# A nanobody against bacterial ThiS

The target was the bacterial thiamine biosynthesis protein ThiS.

Target sequence: MITVLVNDVPRPADGDGTVAELLAGLAVPRRGVAVAVNGEVVRRADWPAHRLTEGDRVEVLTAAQGG

Starting nanobody, numbered sequentially along its chain: EVQLLESGGGLVQAGDSLRLSCAASGRTSSLAVMGWFRQAPGKEREFVAAIVLAVDITYYADSVKGRFTISRDNAKNTVYLQMNSLKPEDTAIYYCAASRTLSRRRIPLAGGYDYWGQGTQVTVSS

The two are predicted to dock like this:
Amino acid sequence: MITVLVNDVPRPADGDGTVAELLAGLAVPRRGVAVAVNGEVVRRADWPAHRLTEGDRVEVLTAAQGG
Amino acid sequence: EVQLLESGGGLVQAGDSLRLSCAASGRTSSLAVMGWFRQAPGKEREFVAAIVLAVDITYYADSVKGRFTISRDNAKNTVYLQMNSLKPEDTAIYYCAASRTLSRRRIPLAGGYDYWGQGTQVTVSS
């Protein structure tokens, strides 16, 4: 099991350790989502194949919504 | 390297609209975010708007929300700022900026951008 930072919050990267699996556990919207790992954008098509590493900084961006 | 060229500035009256363009050239394929900042005389450069190029997520400064719209043209690596309902306090030099990295907290920060244009003057008279 590895731990990554998602929007600065530590979170376990369970399952196959991919971006896709991480996002499945976060209940993010299905569209309008951008992901960066250590500052580098990971395209949606690459989410199932992008494996995470211990300590990765994952940024998940969604369209802004009122508070 | 990346070069940014702004255009579309000018002198207008309060209430008018202008559209700024920022054409990116060079090694543009890895750009993650593009945005606009402005600087009025005697003031610090301030964030106006940004767009995340992968999915067109947009961010706006509170002072321009509802009046300004950022958009892009994928075919030309060009970003636009549509400025409606202009006010004298919108008078500034407007700078285009771009970054290869994507960080939520750095989007509204000038220090979060790697490349800068030379700026285009917008003057709004009463």

All structures and binding outcomes described here were computed predictions, not measurements.

## CDR3 around target Gly39

The first variant put lysine in place of Thr101 and glycine in place of Ser103 in the binder's CDR3 loop. Thr101 had rested on target Gly39, while Ser103 grazed target Glu59. Predicted binding fell sharply against the starting design, which remained the current lead. No reliable pose emerged; glycine may have loosened the loop, but neither replacement was tested alone.

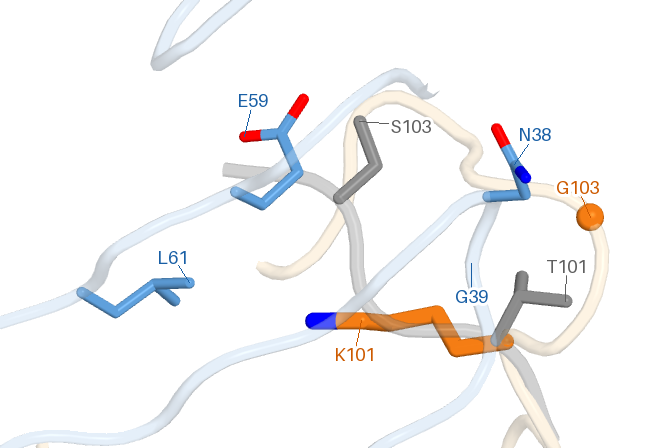
Lys101 and Gly103 overlaid on the earlier pose near target Gly39 and Glu59, with old side chains gray, new ones orange and target residues blue. Here and below, any dashes link polar atoms that lie close in one sampled model; the text counts only contacts that most of the models share.

Next came tryptophan in place of Thr101 and isoleucine in place of Leu102. The leucine had lain against target Ala36, Val41 and Leu61, with a backbone-to-backbone hydrogen bond to target Gly39. Next to the current lead, this variant was predicted to bind far worse. It found no dependable placement, perhaps because the bulky indole or the β-branched isoleucine disturbed that close backbone approach.

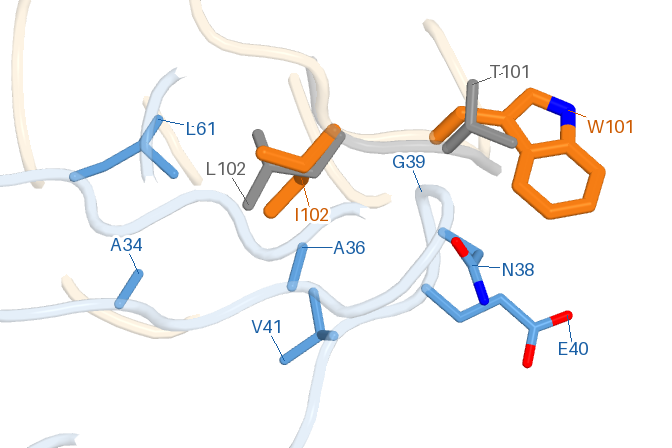
Binder Trp101 and Ile102 with target Ala36, Gly39, Val41 and Leu61.

Tyrosine in place of Leu102 and leucine in place of Ser103 enlarged the side chains facing that hydrophobic patch and target Glu59. Together they greatly lowered predicted affinity. The complex was too uncertain to interpret, though a phenol ring may have been a poor match for the leucine's site.

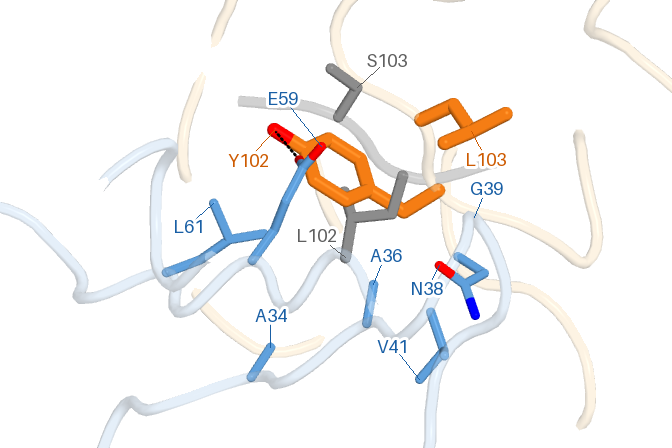
Binder Tyr102 and Leu103 with target Ala36, Val41, Glu59 and Leu61.

## CDR2 and CDR3 along the target's Leu61 strand

Threonine in place of Val52, a CDR2 residue that brushed target Ala34 and Leu61, was paired with phenylalanine in place of Leu102 on the hydrophobic patch. Modelled binding dropped far below that of the current lead. Without a credible pose, added polarity at 52 and added bulk at 102 both remained possible causes.

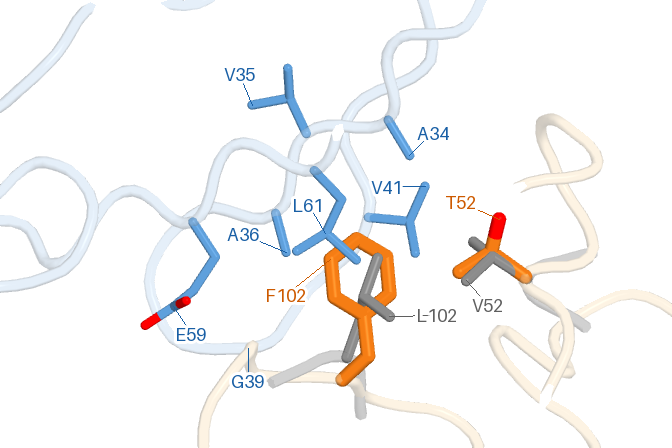
Binder Thr52 and Phe102 with target Ala34, Ala36, Val41 and Leu61.

Glutamine in place of Ile57 changed a CDR2 side chain that had nestled against target Leu61, Thr62 and Ala63. This variant was expected to bind much more weakly than the current lead. It could not be placed with confidence, and the likely cost was trading hydrophobic packing for an amide that needs water or hydrogen-bond partners.

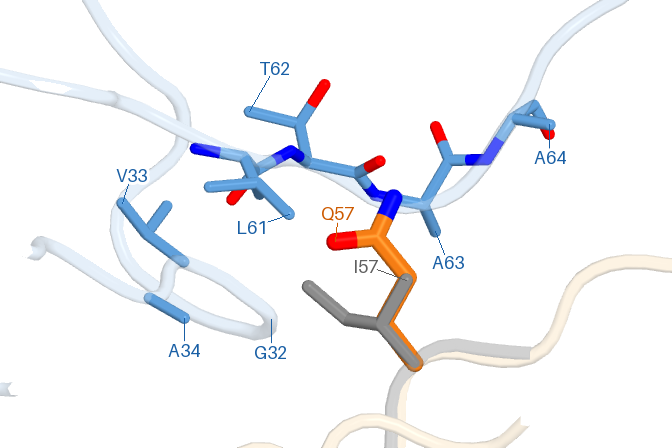
Binder Gln57 overlaid on the earlier pose beside target Leu61, Thr62 and Ala63.

Another variant carried serine in place of Ala54, which skimmed target Val41, and alanine in place of Arg104, which lay on target Leu61 and made a backbone hydrogen bond to target Glu59. The pair left predicted affinity about unchanged and was not kept. Ala104 preserved both contacts, Ser54 lightly touched target Ala34 and Val41, and binder Val55 gained contact with target Gly32. In this setting, the long arginine side chain seemed dispensable.

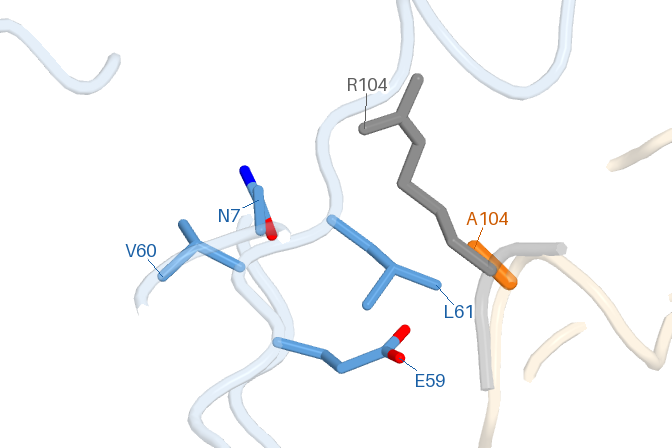
Alanine in place of binder Arg104, with target Asn7, Glu59 and Leu61.

Alanine in place of Arg104 then appeared with valine in place of Arg105, which had formed a salt bridge with target Asp8. Computed binding went steeply down against the current lead, and no trustworthy pose remained. Since Ala104 had just been tolerated, suspicion fell on Val105, or on removing both positive charges near an acidic surface.

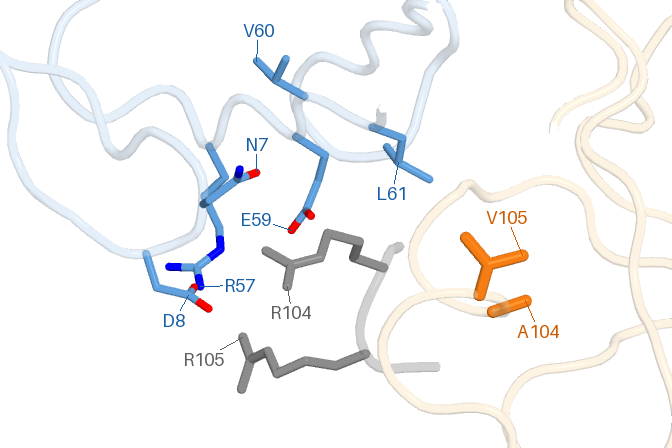
Binder Ala104 and Val105 overlaid on the earlier pose near target Asp8 and Glu59.

Isoleucine in place of Val52 and threonine in place of Tyr59 altered two neighbors of target Leu61, which the valine had grazed and the tyrosine had leaned on. The variant was predicted to bind worse than the current lead. Its placement was uncertain; threonine may have been too short to substitute for the ring, or isoleucine may have crowded the site.

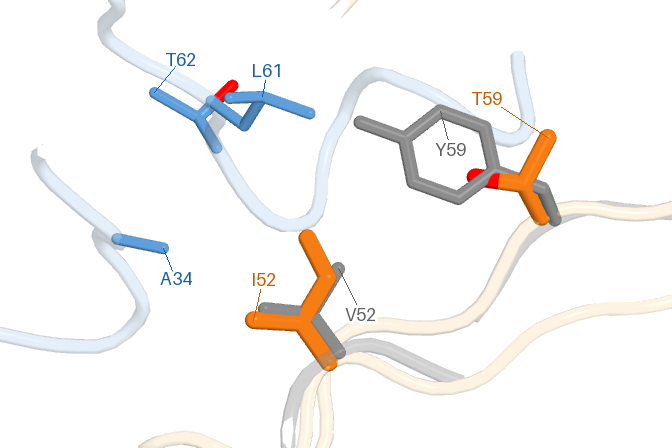
Binder Ile52 and Thr59 with target Ala34, Leu61 and Thr62.

Leucine in place of Thr58 changed a CDR2 position with no consistent target contact. The replacement raised predicted affinity, and this variant became the current lead. Leu58 only brushed target Gly66, but binder Val55 now reached target Gly32 and binder Arg104 gained a salt bridge with target Asp8. The benefit was probably indirect, through a shift in how the loops sat.

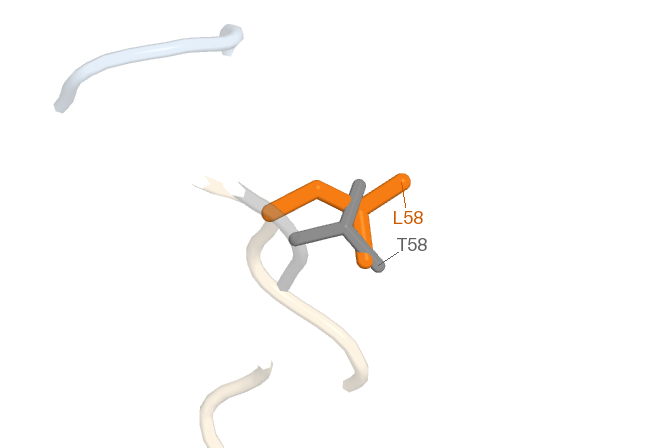
Leucine in place of binder Thr58, with no target residue near enough to be drawn.

## Target Asp8 and the C-terminal tail

With Leu58 carried forward, glycine in place of Arg105 removed a side chain that paired with target Asp8. Predicted binding fell far below that of the current lead, with no settled pose. The lost salt bridge was one possible cause, but glycine's flexibility could equally have unsettled CDR3.

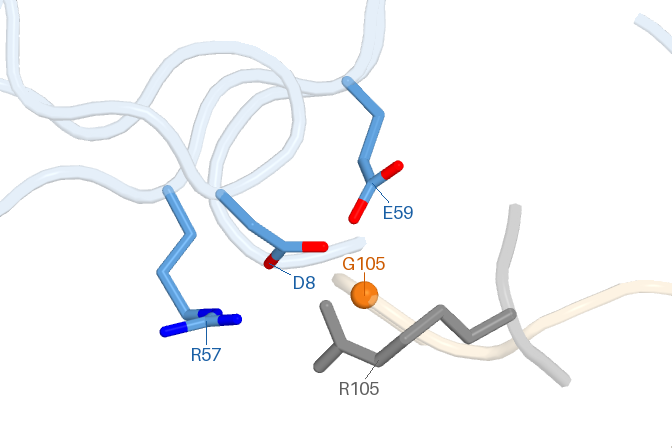
Binder Gly105 overlaid on the earlier pose near target Asp8, Arg57 and Glu59.

Lysine in place of Tyr59 took away a ring that now lay against target Leu61 and Gly66. Compared with the current lead, this variant was modelled as a far weaker binder. No clear arrangement emerged, and a flexible, charged chain was presumably a poor substitute for a flat packing surface.

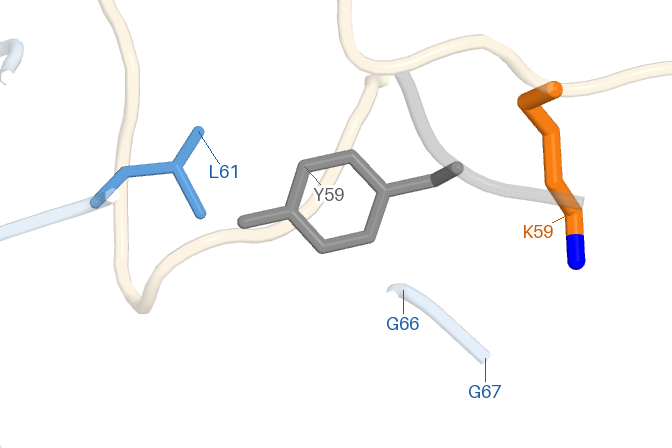
Binder Lys59 with target Leu61, Gly66 and Gly67.

Phenylalanine went in place of both Tyr59 and Arg104. The tyrosine had covered target Leu61 and Gly66, while the arginine by now hydrogen-bonded to target Asn7 and formed salt bridges with target Asp8 and Glu59. The pair cut predicted affinity severely and left no reliable pose. Phenylalanine could not supply the arginine's polar side-chain contacts, although the missing tyrosine hydroxyl might also have mattered.

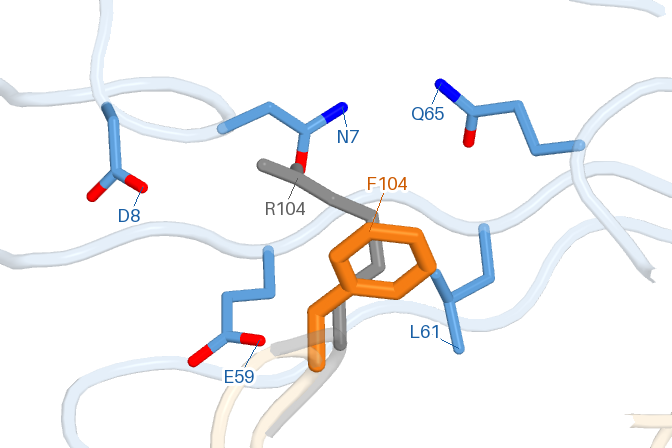
Phenylalanine in place of binder Arg104, with target Asn7, Asp8 and Glu59.

## The target surface from Gly32 to Gly39

Isoleucine in place of Ala54, which by then had no lasting target contact, came with arginine in place of Thr101, which sat on target Gly39. Predicted binding went up, and both replacements entered the current lead. Ile54 met target Arg43, while Arg101 kept the Gly39 contact and added a hydrogen bond to the backbone of target Asn38. Greater reach at either position could have explained the gain.

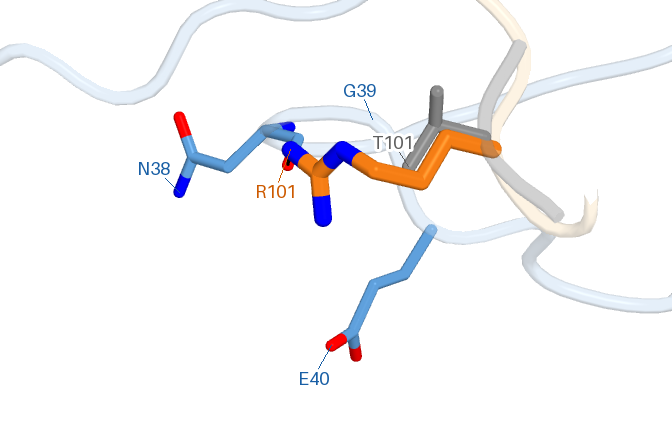
Arginine in place of binder Thr101, with target Asn38, Gly39 and Glu40.

The next variant had leucine in place of Val55, which lay across target Gly32, Val33 and Ala34, and arginine in place of Tyr59, which rested on target Leu61. It was predicted to bind less well than the current lead. Leu55 kept the valine's partners, but Arg59 only skimmed target Leu61, Thr62, Ala64 and Gly66. Lost aromatic packing seemed the likelier cause, though extra bulk at 55 was not excluded.

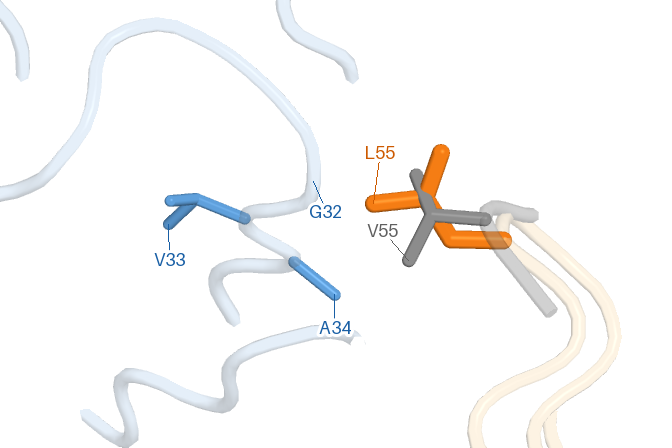
Leucine in place of binder Val55, with target Gly32, Val33 and Ala34.

Alanine in place of Val55 and threonine in place of Arg105 shortened the side chains facing that same target stretch and target Asp8, respectively. The pair raised predicted affinity and was carried into the current lead. Ala55 still met target Gly32 and Val33, and binder Ile54 now settled on target Ala34, perhaps using room the valine had vacated. Thr105 held no regular contact, so the salt bridge at 105 was evidently dispensable here, though neither replacement could be credited alone.

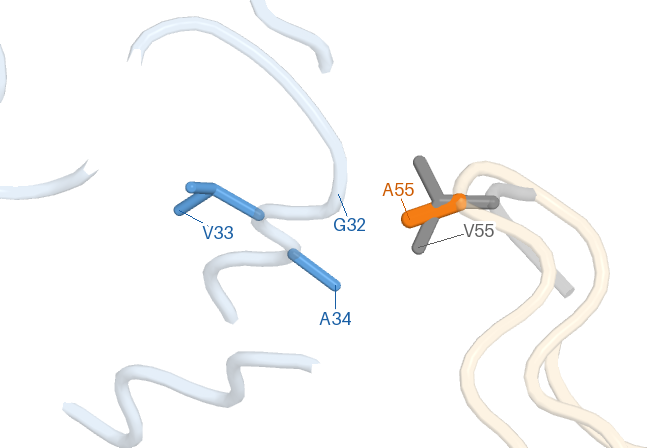
Alanine in place of binder Val55, with target Gly32, Val33 and Ala34.

## The target's acidic edge and hydrophobic center

Serine in place of Leu58, which grazed target Gly66 and Gly67, was combined with aspartate in place of Arg104, the partner of target Asn7, Asp8, Glu59 and Leu61. Computed binding dropped heavily against the current lead. No convincing pose remained; repulsion from the two target carboxylates was a plausible cause, possibly compounded by giving up Leu58.

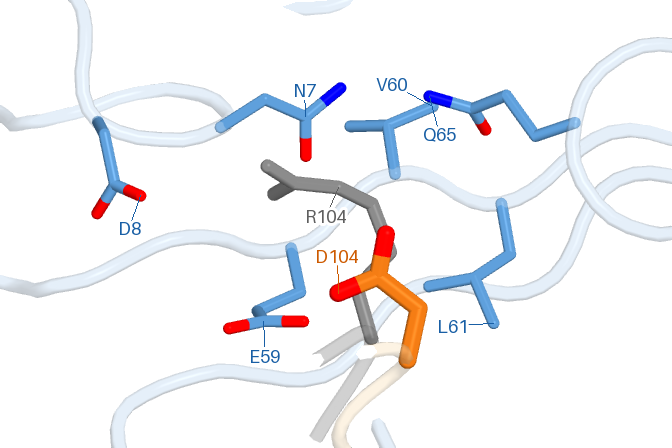
Aspartate in place of binder Arg104, with target Asn7, Asp8 and Glu59.

Lysine in place of Ile57 accompanied aspartate in place of Arg101. The isoleucine had sat among target Gly32, Val33, Leu61 and Thr62, and the arginine had engaged target Asn38 and Gly39. This variant was expected to bind far worse than the current lead. Its geometry was unresolved, but burying a charge at 57 or bringing an acid near target Glu40 could each have been costly.

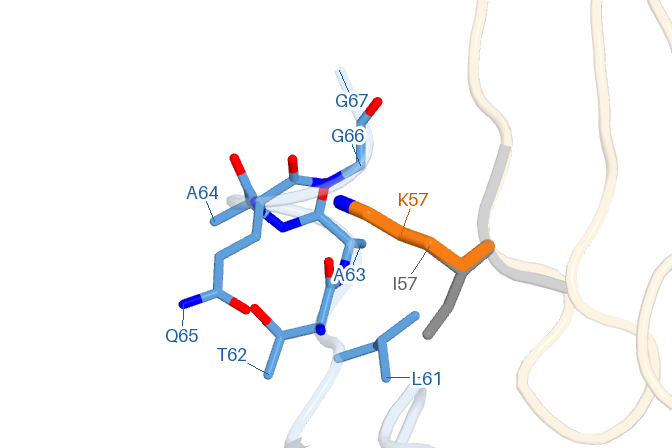
Binder Lys57 overlaid on the earlier pose near target Leu61, Thr62 and Ala63.

Asparagine in place of Ile57 and lysine in place of Arg104 changed the same packing site and the contacts with target Asn7, Asp8 and Glu59. They lowered predicted affinity greatly, leaving no dependable pose. The loss matched those of the other polar replacements at 57, although lysine, despite its charge, may also have failed to reproduce arginine's hydrogen bonds.

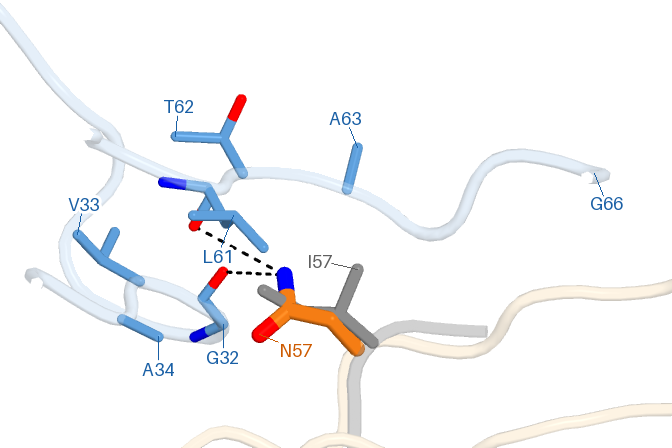
Asparagine in place of binder Ile57, with target Gly32, Val33, Leu61 and Thr62.

Phenylalanine in place of Leu102 was also tried alone, where leucine had fitted against target Ala36, Val41 and Leu61. Predicted binding fell far below that of the current lead. Yet Phe102 kept those partners and the backbone bond to target Gly39, and added target Ala34 and Val35. Binder Ala55 also gained target Ala34, and binder Arg101 formed a salt bridge with target Glu40. These contacts did not explain the loss, though the ring may have strained the fit.

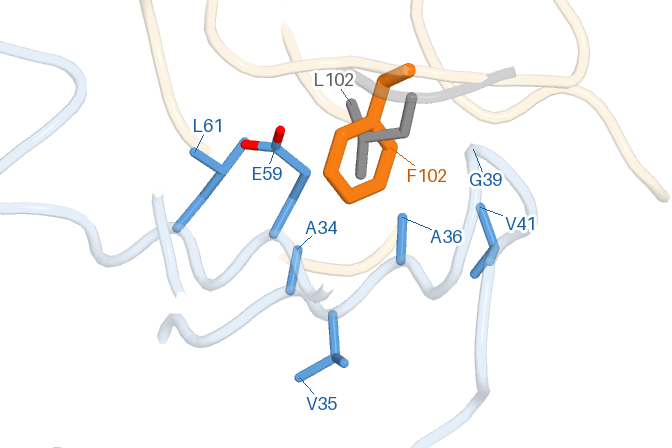
Binder Phe102 with target Ala34, Val35, Ala36, Val41 and Leu61.

## The whole interface

The best design carried Ile54, Ala55, Leu58, Arg101 and Thr105. It was predicted to bind far better than the starting nanobody, with moderate confidence in the modelled interface.

Final sequence: EVQLLESGGGLVQAGDSLRLSCAASGRTSSLAVMGWFRQAPGKEREFVAAIVLIADILYYADSVKGRFTISRDNAKNTVYLQMNSLKPEDTAIYYCAASRRLSRTRIPLAGGYDYWGQGTQVTVSS

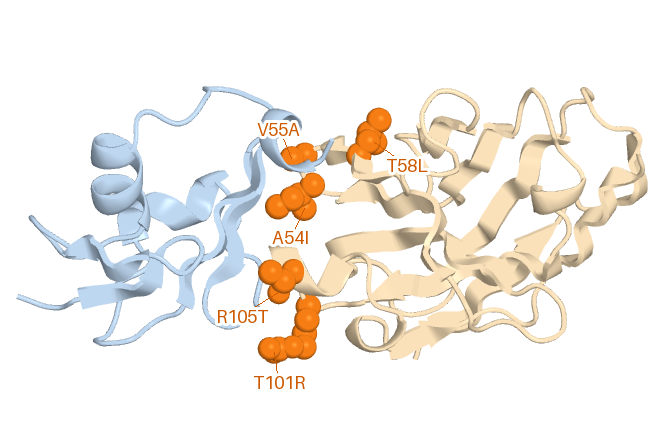
The final complex, with the target pale blue, the binder pale orange and side chains that differ from the start as orange spheres.

The predictions favored a hydrophobic center built from binder Leu102 on target Ala36, Val41 and Leu61, with its backbone bonded to target Gly39, and binder Ile57 between target Val33 and Leu61, with binder Tyr59 retained alongside. At the edges they favored binder Arg104 facing target Asn7, Asp8 and Glu59, although alanine was tolerated in one early variant, and binder Arg101 reaching the backbone of target Asn38. In CDR2 they favored leucine at 58 and a larger hydrophobic residue at 54 beside a small one at 55. Of the replacements kept, only Leu58 was tested alone.

The predictions disfavored aromatic rings at binder position 102, polar or charged residues at 57, basic residues at 59 and glycine at 105. On the weaker evidence of paired replacements, they also argued against acids at 101 and 104.